The starting design is an 85-residue minibinder that lays its beta strands and their connecting loops against RlpA, a probable endolytic peptidoglycan transglycosylase.

The target: MKHSHLRRPATLALALGLAACSQLLSSCQQQQLAADYPGYKMAPYTVKGVHYVPMSVDQALHYRAEGIASHYEADGRRGAIGQKLYEGCLYAAHRTLPLPCVVRITNLSNGRSCKARVADRGPFINNRLIDVSSEVAHRLGFHSKGLDRVRVEVLSVGDGPWKRTL

The starting binder: MSERRAREIGEAVLRLARSGEAKVIGQIPLLDPRWDQFYVSLPDGSVYYVSGEKLYDLDGRRRIPIDEAEIRELRRLLRELRRRQ

Structure prediction before any mutation:
């Protein structure tokens, strides 16, 4: 190569584009491909003596709330619908939304927003509205700060043929 | 928290589950009950939870080291403790 670089950027990019979609997919893309959860997880549950009753799909489709977001490490854990949650993925945990659902999360301090799949329960710490993955926290600009005020708005509930929107 | 301290916590959770001193204070059933999430309190009031093949500090939001055989044993112990409750 002239100076050892035999690059054909356009040809390499095309070849990587075709094969890389299957071989370079992040674990969140793998989780998304396996995310066809049948139905809605809305079963009541108890944690630390508090009884939680998830809202209905119809209630969730109109859900908007503001509060404190934090982030958590979920590398390799299974969310409350049984699917593994990987670093780099856009997921969240909520105490009472039906699972799975997709939300838009807007950081009220800077106006940034990000979509995330709610696939887990929590947070169970006082004064916390939602926990998000590290990648969501980075995109919203609050990862190093640890906490920020957000607005959460449901965009859809359910996967595949179960998906509902307004 | 240091790696050594986190490992000591994992060992304590397992030891206290074996002795029956740990308490199951919450359970989120999954479609496959082998993967139910368990919330566990220790006598000092600290809370941990089991999700997938991992153990976590609820308040610290940090993964607690535990190997594959230990987490399987912990899950068996927690299911047994729940039945007694």

The binder's first strand pairs with the backbone of target K48, its second reaches target V47, A80 and F124, and its third and fourth meet the stretch around target R77 and R78. All structures and binding effects here are computed predictions, plausible but not measured. Each candidate is compared with the working design, meaning the best so far.

## W35Y

Binder W35 sits in a loop and rests against target R78. Does W35Y do anything to binding? Yes, it is predicted to weaken it, so W35 stays. No reliable bound arrangement emerges, but the smaller ring may cover less of the arginine.

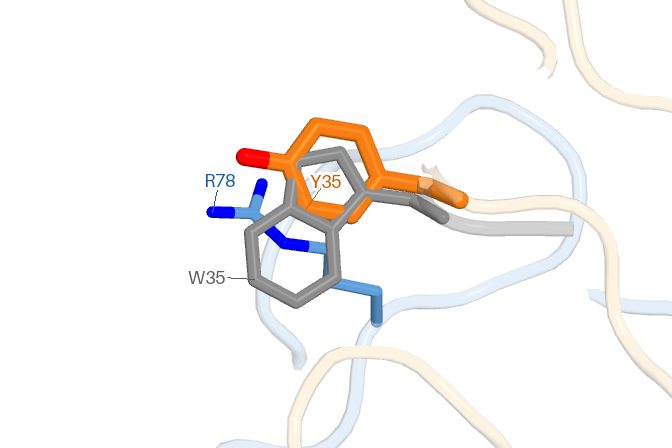
W35Y beside target R78, with the old side chain in gray, the new one in orange and the target in blue. Dashes in these pictures mark polar contacts in a single prediction; the text follows the consensus of the predictions, so the two can differ.

## R63Y

Binder R63, on strand 5, only grazes target D75. Does R63Y improve binding? No, predicted binding is far worse, and the change is dropped. The candidate cannot be placed with confidence, and such a faint original contact does not explain so large a loss.

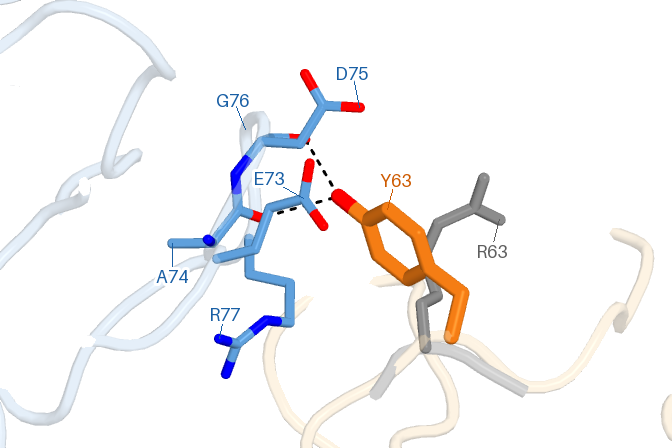
R63Y near the target stretch from E73 to R77.

## Y39I

On strand 2, binder Y39 lies against target V47 and F124. Does the Y39I candidate bind more or less tightly than the working design? Less tightly, by prediction, so it is set aside. Its placement is uncertain, but a short, branched side chain may fit this hydrophobic patch less well than a flat ring.

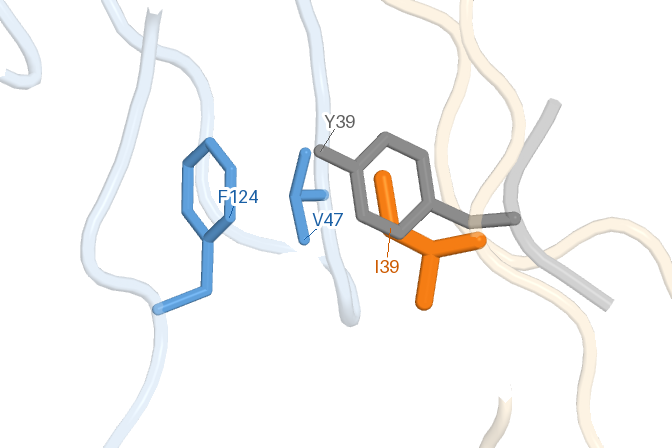
Y39I with target V47 and F124.

## R61A

Binder R61, on strand 5, brushes target S70 through E73, I125 and D131. Should we expect R61A to leave binding intact? No, modelled binding falls sharply, and R61 stays. There is no dependable complex to inspect. The arginine's reach and positive charge near acidic target residues may matter more than its light contacts suggest.

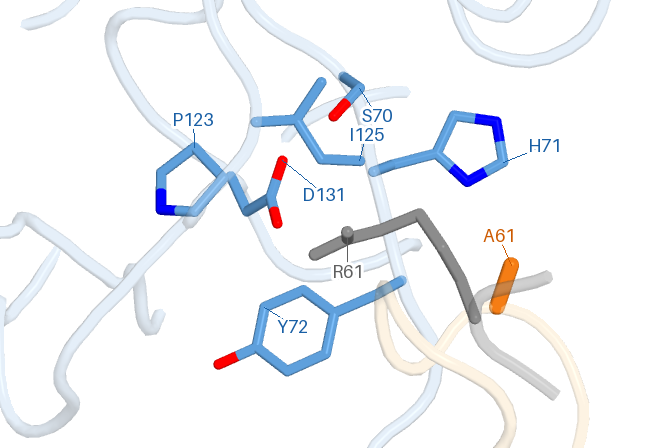
R61A among target S70, H71, Y72, P123, I125 and D131.

## Q37N

From strand 2, binder Q37 touches target A80 and hydrogen bonds to target D120 and the backbone of R78. Is Q37N better, worse or the same for binding? Far worse in the prediction, so glutamine remains. The binding geometry is unresolved, but asparagine carries the same amide on a chain one carbon shorter and probably cannot reach the same partners.

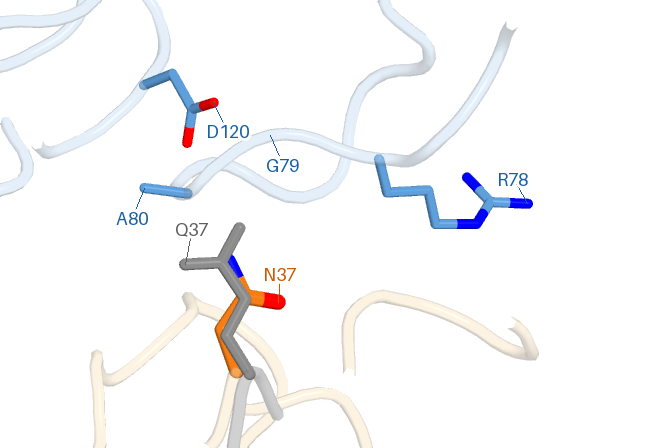
Q37N with target R78, G79, A80 and D120.

## Y39F

Binder Y39 still leans on target V47 and F124. Is Y39F a good idea or a bad one? A good one: predicted affinity rises, and this becomes the working design.

F39 keeps the same partners. Elsewhere, binder D59 gains contact with target I125 and a salt bridge to target R128, while binder R61 hydrogen bonds to the backbone of target H71. Together with Y39I, this suggests that the patch prefers an aromatic ring without a polar hydroxyl.

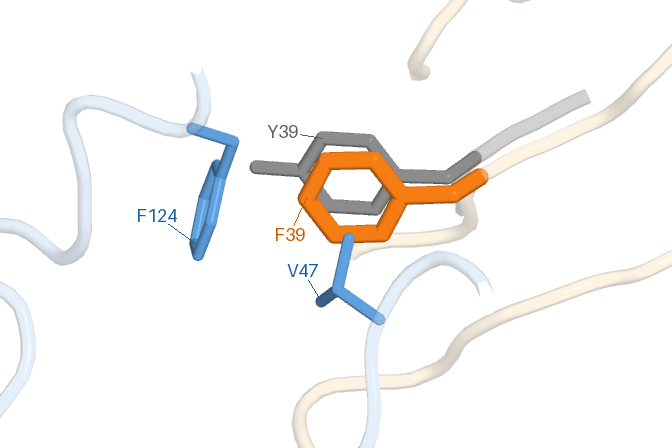
Y39F against target V47 and F124.

## D59F

Binder loop residue D59 now touches target I125 and pairs with target R128, though it also lies near the like-charged target D131. Does D59F affect binding at all? Yes, it greatly weakens predicted binding and is not kept. F59 still meets I125, but the salt bridge is gone. Lost charge or added bulk may outweigh any relief from repulsion.

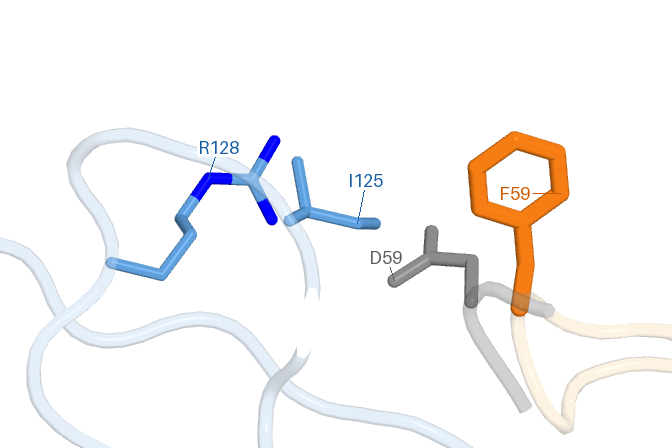
D59F beside target I125 and R128.

## I28L

Binder I28, on strand 1, nestles against target Y45 and R121. Does I28L improve binding? No, computed binding is much worse, so I28 stays. The candidate finds no convincing position on the target. Leucine is the same size but branches farther from the backbone, which may suit both the strand and this surface less well.

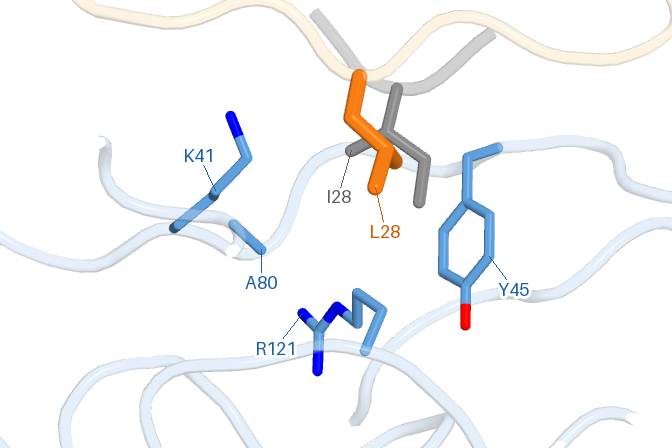
I28L among target K41, Y45, A80 and R121.

## S51T

On strand 3, binder S51 hydrogen bonds to the backbone of target R78. Does the S51T candidate bind more or less tightly? More tightly, according to the prediction, and T51 joins F39 in the working design.

Threonine preserves the hydrogen bond and adds packing against target R77, plausibly through its extra methyl group. Binder E53 gains a salt bridge to target R78, and binder K54 settles against R77. There are losses too: the hydrogen bond from binder Y49 to target R77, and the salt bridge from binder D59 to target R128.

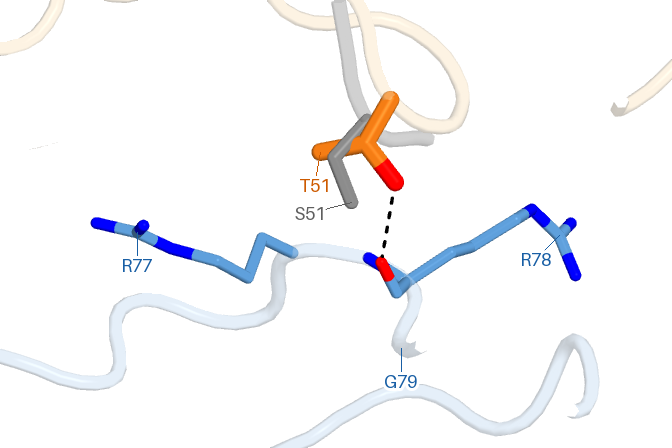
S51T with target R77, R78 and G79.

## Y49E+E53L

Binder Y49, on strand 3, now only skims target R77 and D120, while binder E53 pairs with target R78 from a loop. Should we expect Y49E+E53L to alter binding? Yes, predicted binding gets far worse, and neither change is kept.

E49 forms a salt bridge with target R77, but L53 makes no lasting target contact. Losing the R78 pairing may cost more than the new one returns, though the two changes cannot be judged separately.

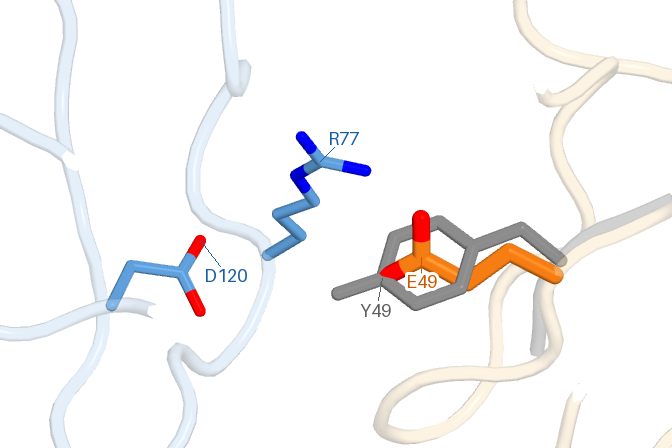
Y49E beside target R77 and D120.

## T51D

Binder T51 presses on target R77 and bonds to the backbone of target R78. Is T51D better, worse or the same? Predicted binding is far worse, so T51 stays. No trustworthy complex results. An acid near arginines looks attractive, but aspartate lacks both the methyl and the hydrogen-bond-donating hydroxyl, which may be what this spot needs.

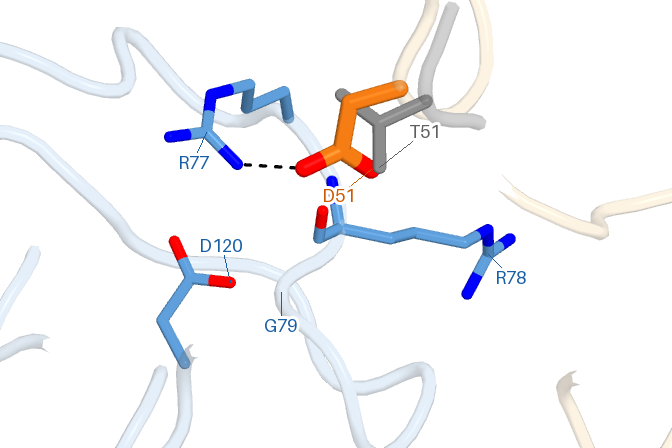
T51D with target R77, R78, G79 and D120.

## K54M

On strand 4, binder K54 lies along target R77 and holds target D75 through a salt bridge and a hydrogen bond to its backbone. Is K54M a good idea or a bad one? A bad one: modelled binding drops steeply, and lysine remains. The placement is unclear, but methionine keeps a long chain while losing the charged amine, which points to the polar interactions as important.

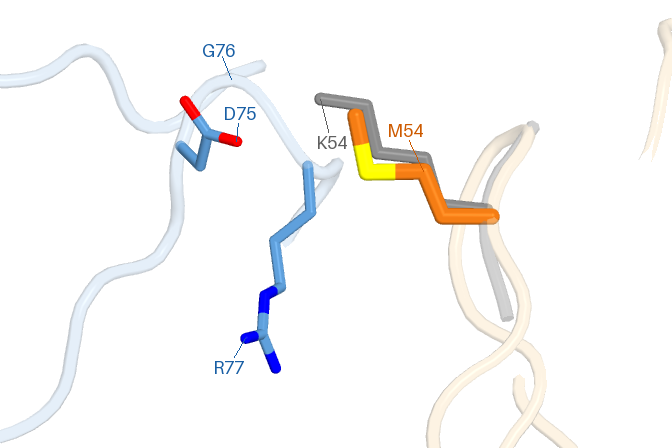
K54M beside target D75, G76 and R77.

## T51E

Back on strand 3, binder T51 contacts target R77 and the R78 backbone. Does T51E do anything to binding? Yes, it is expected to weaken it severely, and it is discarded. As with aspartate, no reliable arrangement appears. Extra reach does not rescue an acid here, perhaps because space is tight and target D120 is nearby.

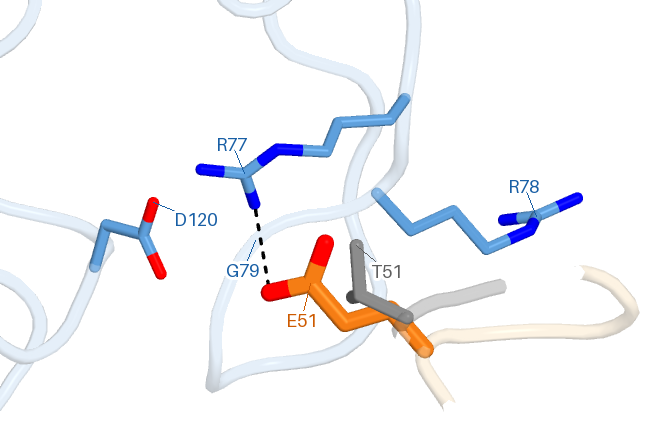
T51E with target R77, R78, G79 and D120.

## G26Y+L30Y

Binder G26, on strand 1, barely reaches target T46 and V47, while binder L30 rests on target A80 from a loop. Does G26Y+L30Y improve binding? No, predicted binding is much poorer, and both changes are dropped. The candidate has no well-defined placement. Either large ring could crowd the interface, and neither can be singled out.

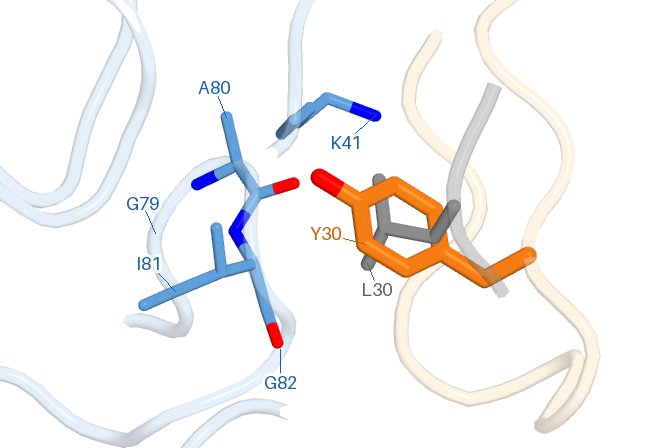
L30Y, with the candidate laid onto the earlier design's pose, near target K41, G79, A80, I81 and G82.

## Q27M

Binder Q27, on strand 1, shares a backbone-to-backbone hydrogen bond with target T46. Does the Q27M candidate bind more or less tightly? Less tightly in the prediction, so Q27 stays.

M27 only brushes target Y45 and T46, and binder Q37 loses its hydrogen bond to target D120. Methionine has the same backbone groups, so the new side chain probably shifts how the strand sits.

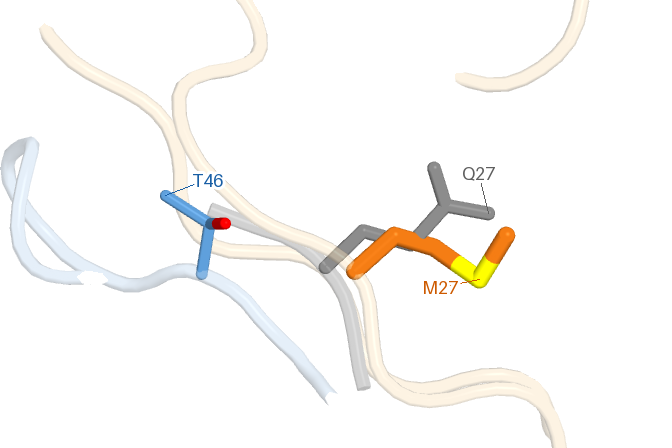
Q27M beside target T46.

## W35R+K54H

Binder W35 covers target R78, and binder K54 engages target D75 and R77. Should we expect W35R+K54H to leave binding intact? No, computed binding is far worse, and the working design stands.

The bound arrangement is uncertain. Arginine could repel target R78, while the shorter, mostly neutral histidine could lose the pairing with D75. Either or both may be responsible.

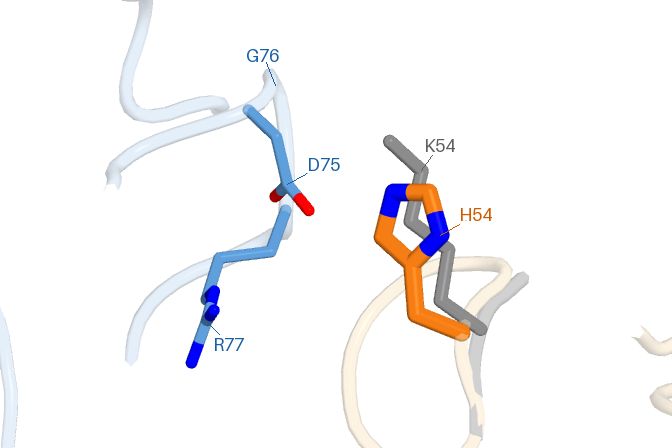
K54H, with the candidate laid onto the earlier design's pose, near target D75, G76 and R77.

## I25V+D59E

On strand 1, binder I25 lies against target K48 and pairs with its backbone, while binder D59 touches target I125 from its loop. Is I25V+D59E better, worse or the same? Predicted binding is better, and both changes enter the working design.

V25 and E59 keep their predecessors' contacts. Binder Y49 regains its hydrogen bond to target R77, while the backbone of binder G60 loses one to that residue. These contacts do not clearly explain the gain, and neither change can take the credit alone.

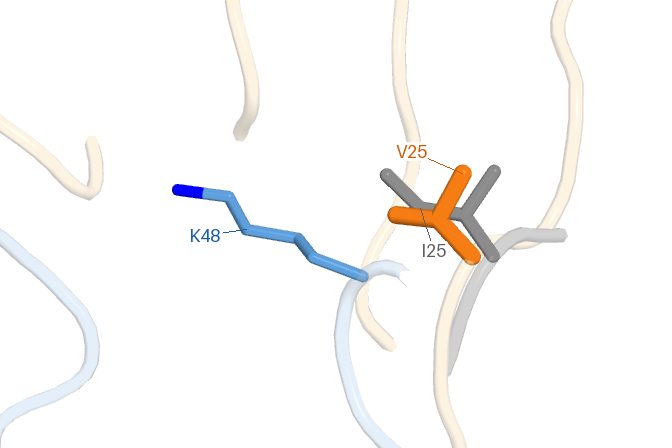
I25V beside target K48.

## What this target wants

The best design overall is I25V+Y39F+S51T+D59E, which has a confidently modelled interface and is predicted to bind far better than the start.

Its sequence: MSERRAREIGEAVLRLARSGEAKVVGQIPLLDPRWDQFFVSLPDGSVYYVTGEKLYDLEGRRRIPIDEAEIRELRRLLRELRRRQ

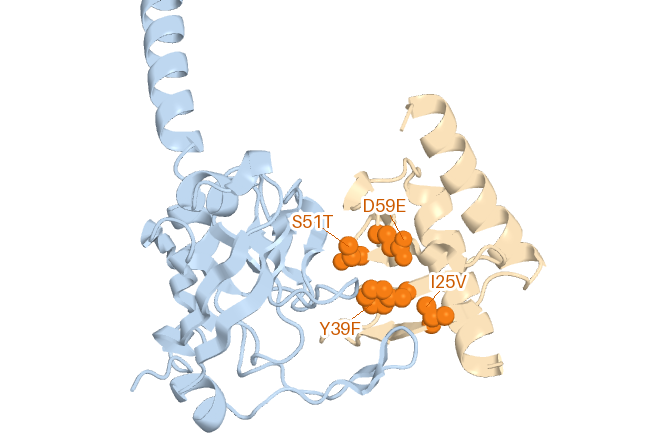
The whole final complex, with the target in pale blue, the binder in pale orange and side chains that differ from the start as orange spheres.

The predictions favor a first strand that pairs with the target backbone, with valine at binder position 25, glutamine at 27 and isoleucine at 28 against target Y45 and R121. At the hydrophobic patch of target V47 and F124, they prefer phenylalanine at binder position 39 to tyrosine, and tyrosine to isoleucine.

Around target R77 and R78, they favor a mix of packing and well-placed polar groups on the binder: a broad ring at W35, a small branched alcohol at T51, an acid at E53 and a long, positive side chain at K54. Binder Y49 and Y56 hydrogen bond to target R77, and binder Q37 has the length to reach target D120. Farther along the binder, the predictions favor an acid at 59 and arginines at 61 and 63, with R61 ending up in a salt bridge to target D131.

They disfavor acids at binder position 51, phenylalanine at 59, tyrosines at 26 and 30 together, and loss of the charge at 54. Even conservative swaps need care: the predicted gains all come from modest changes, yet Q37N and I28L are just as modest and bring large predicted losses.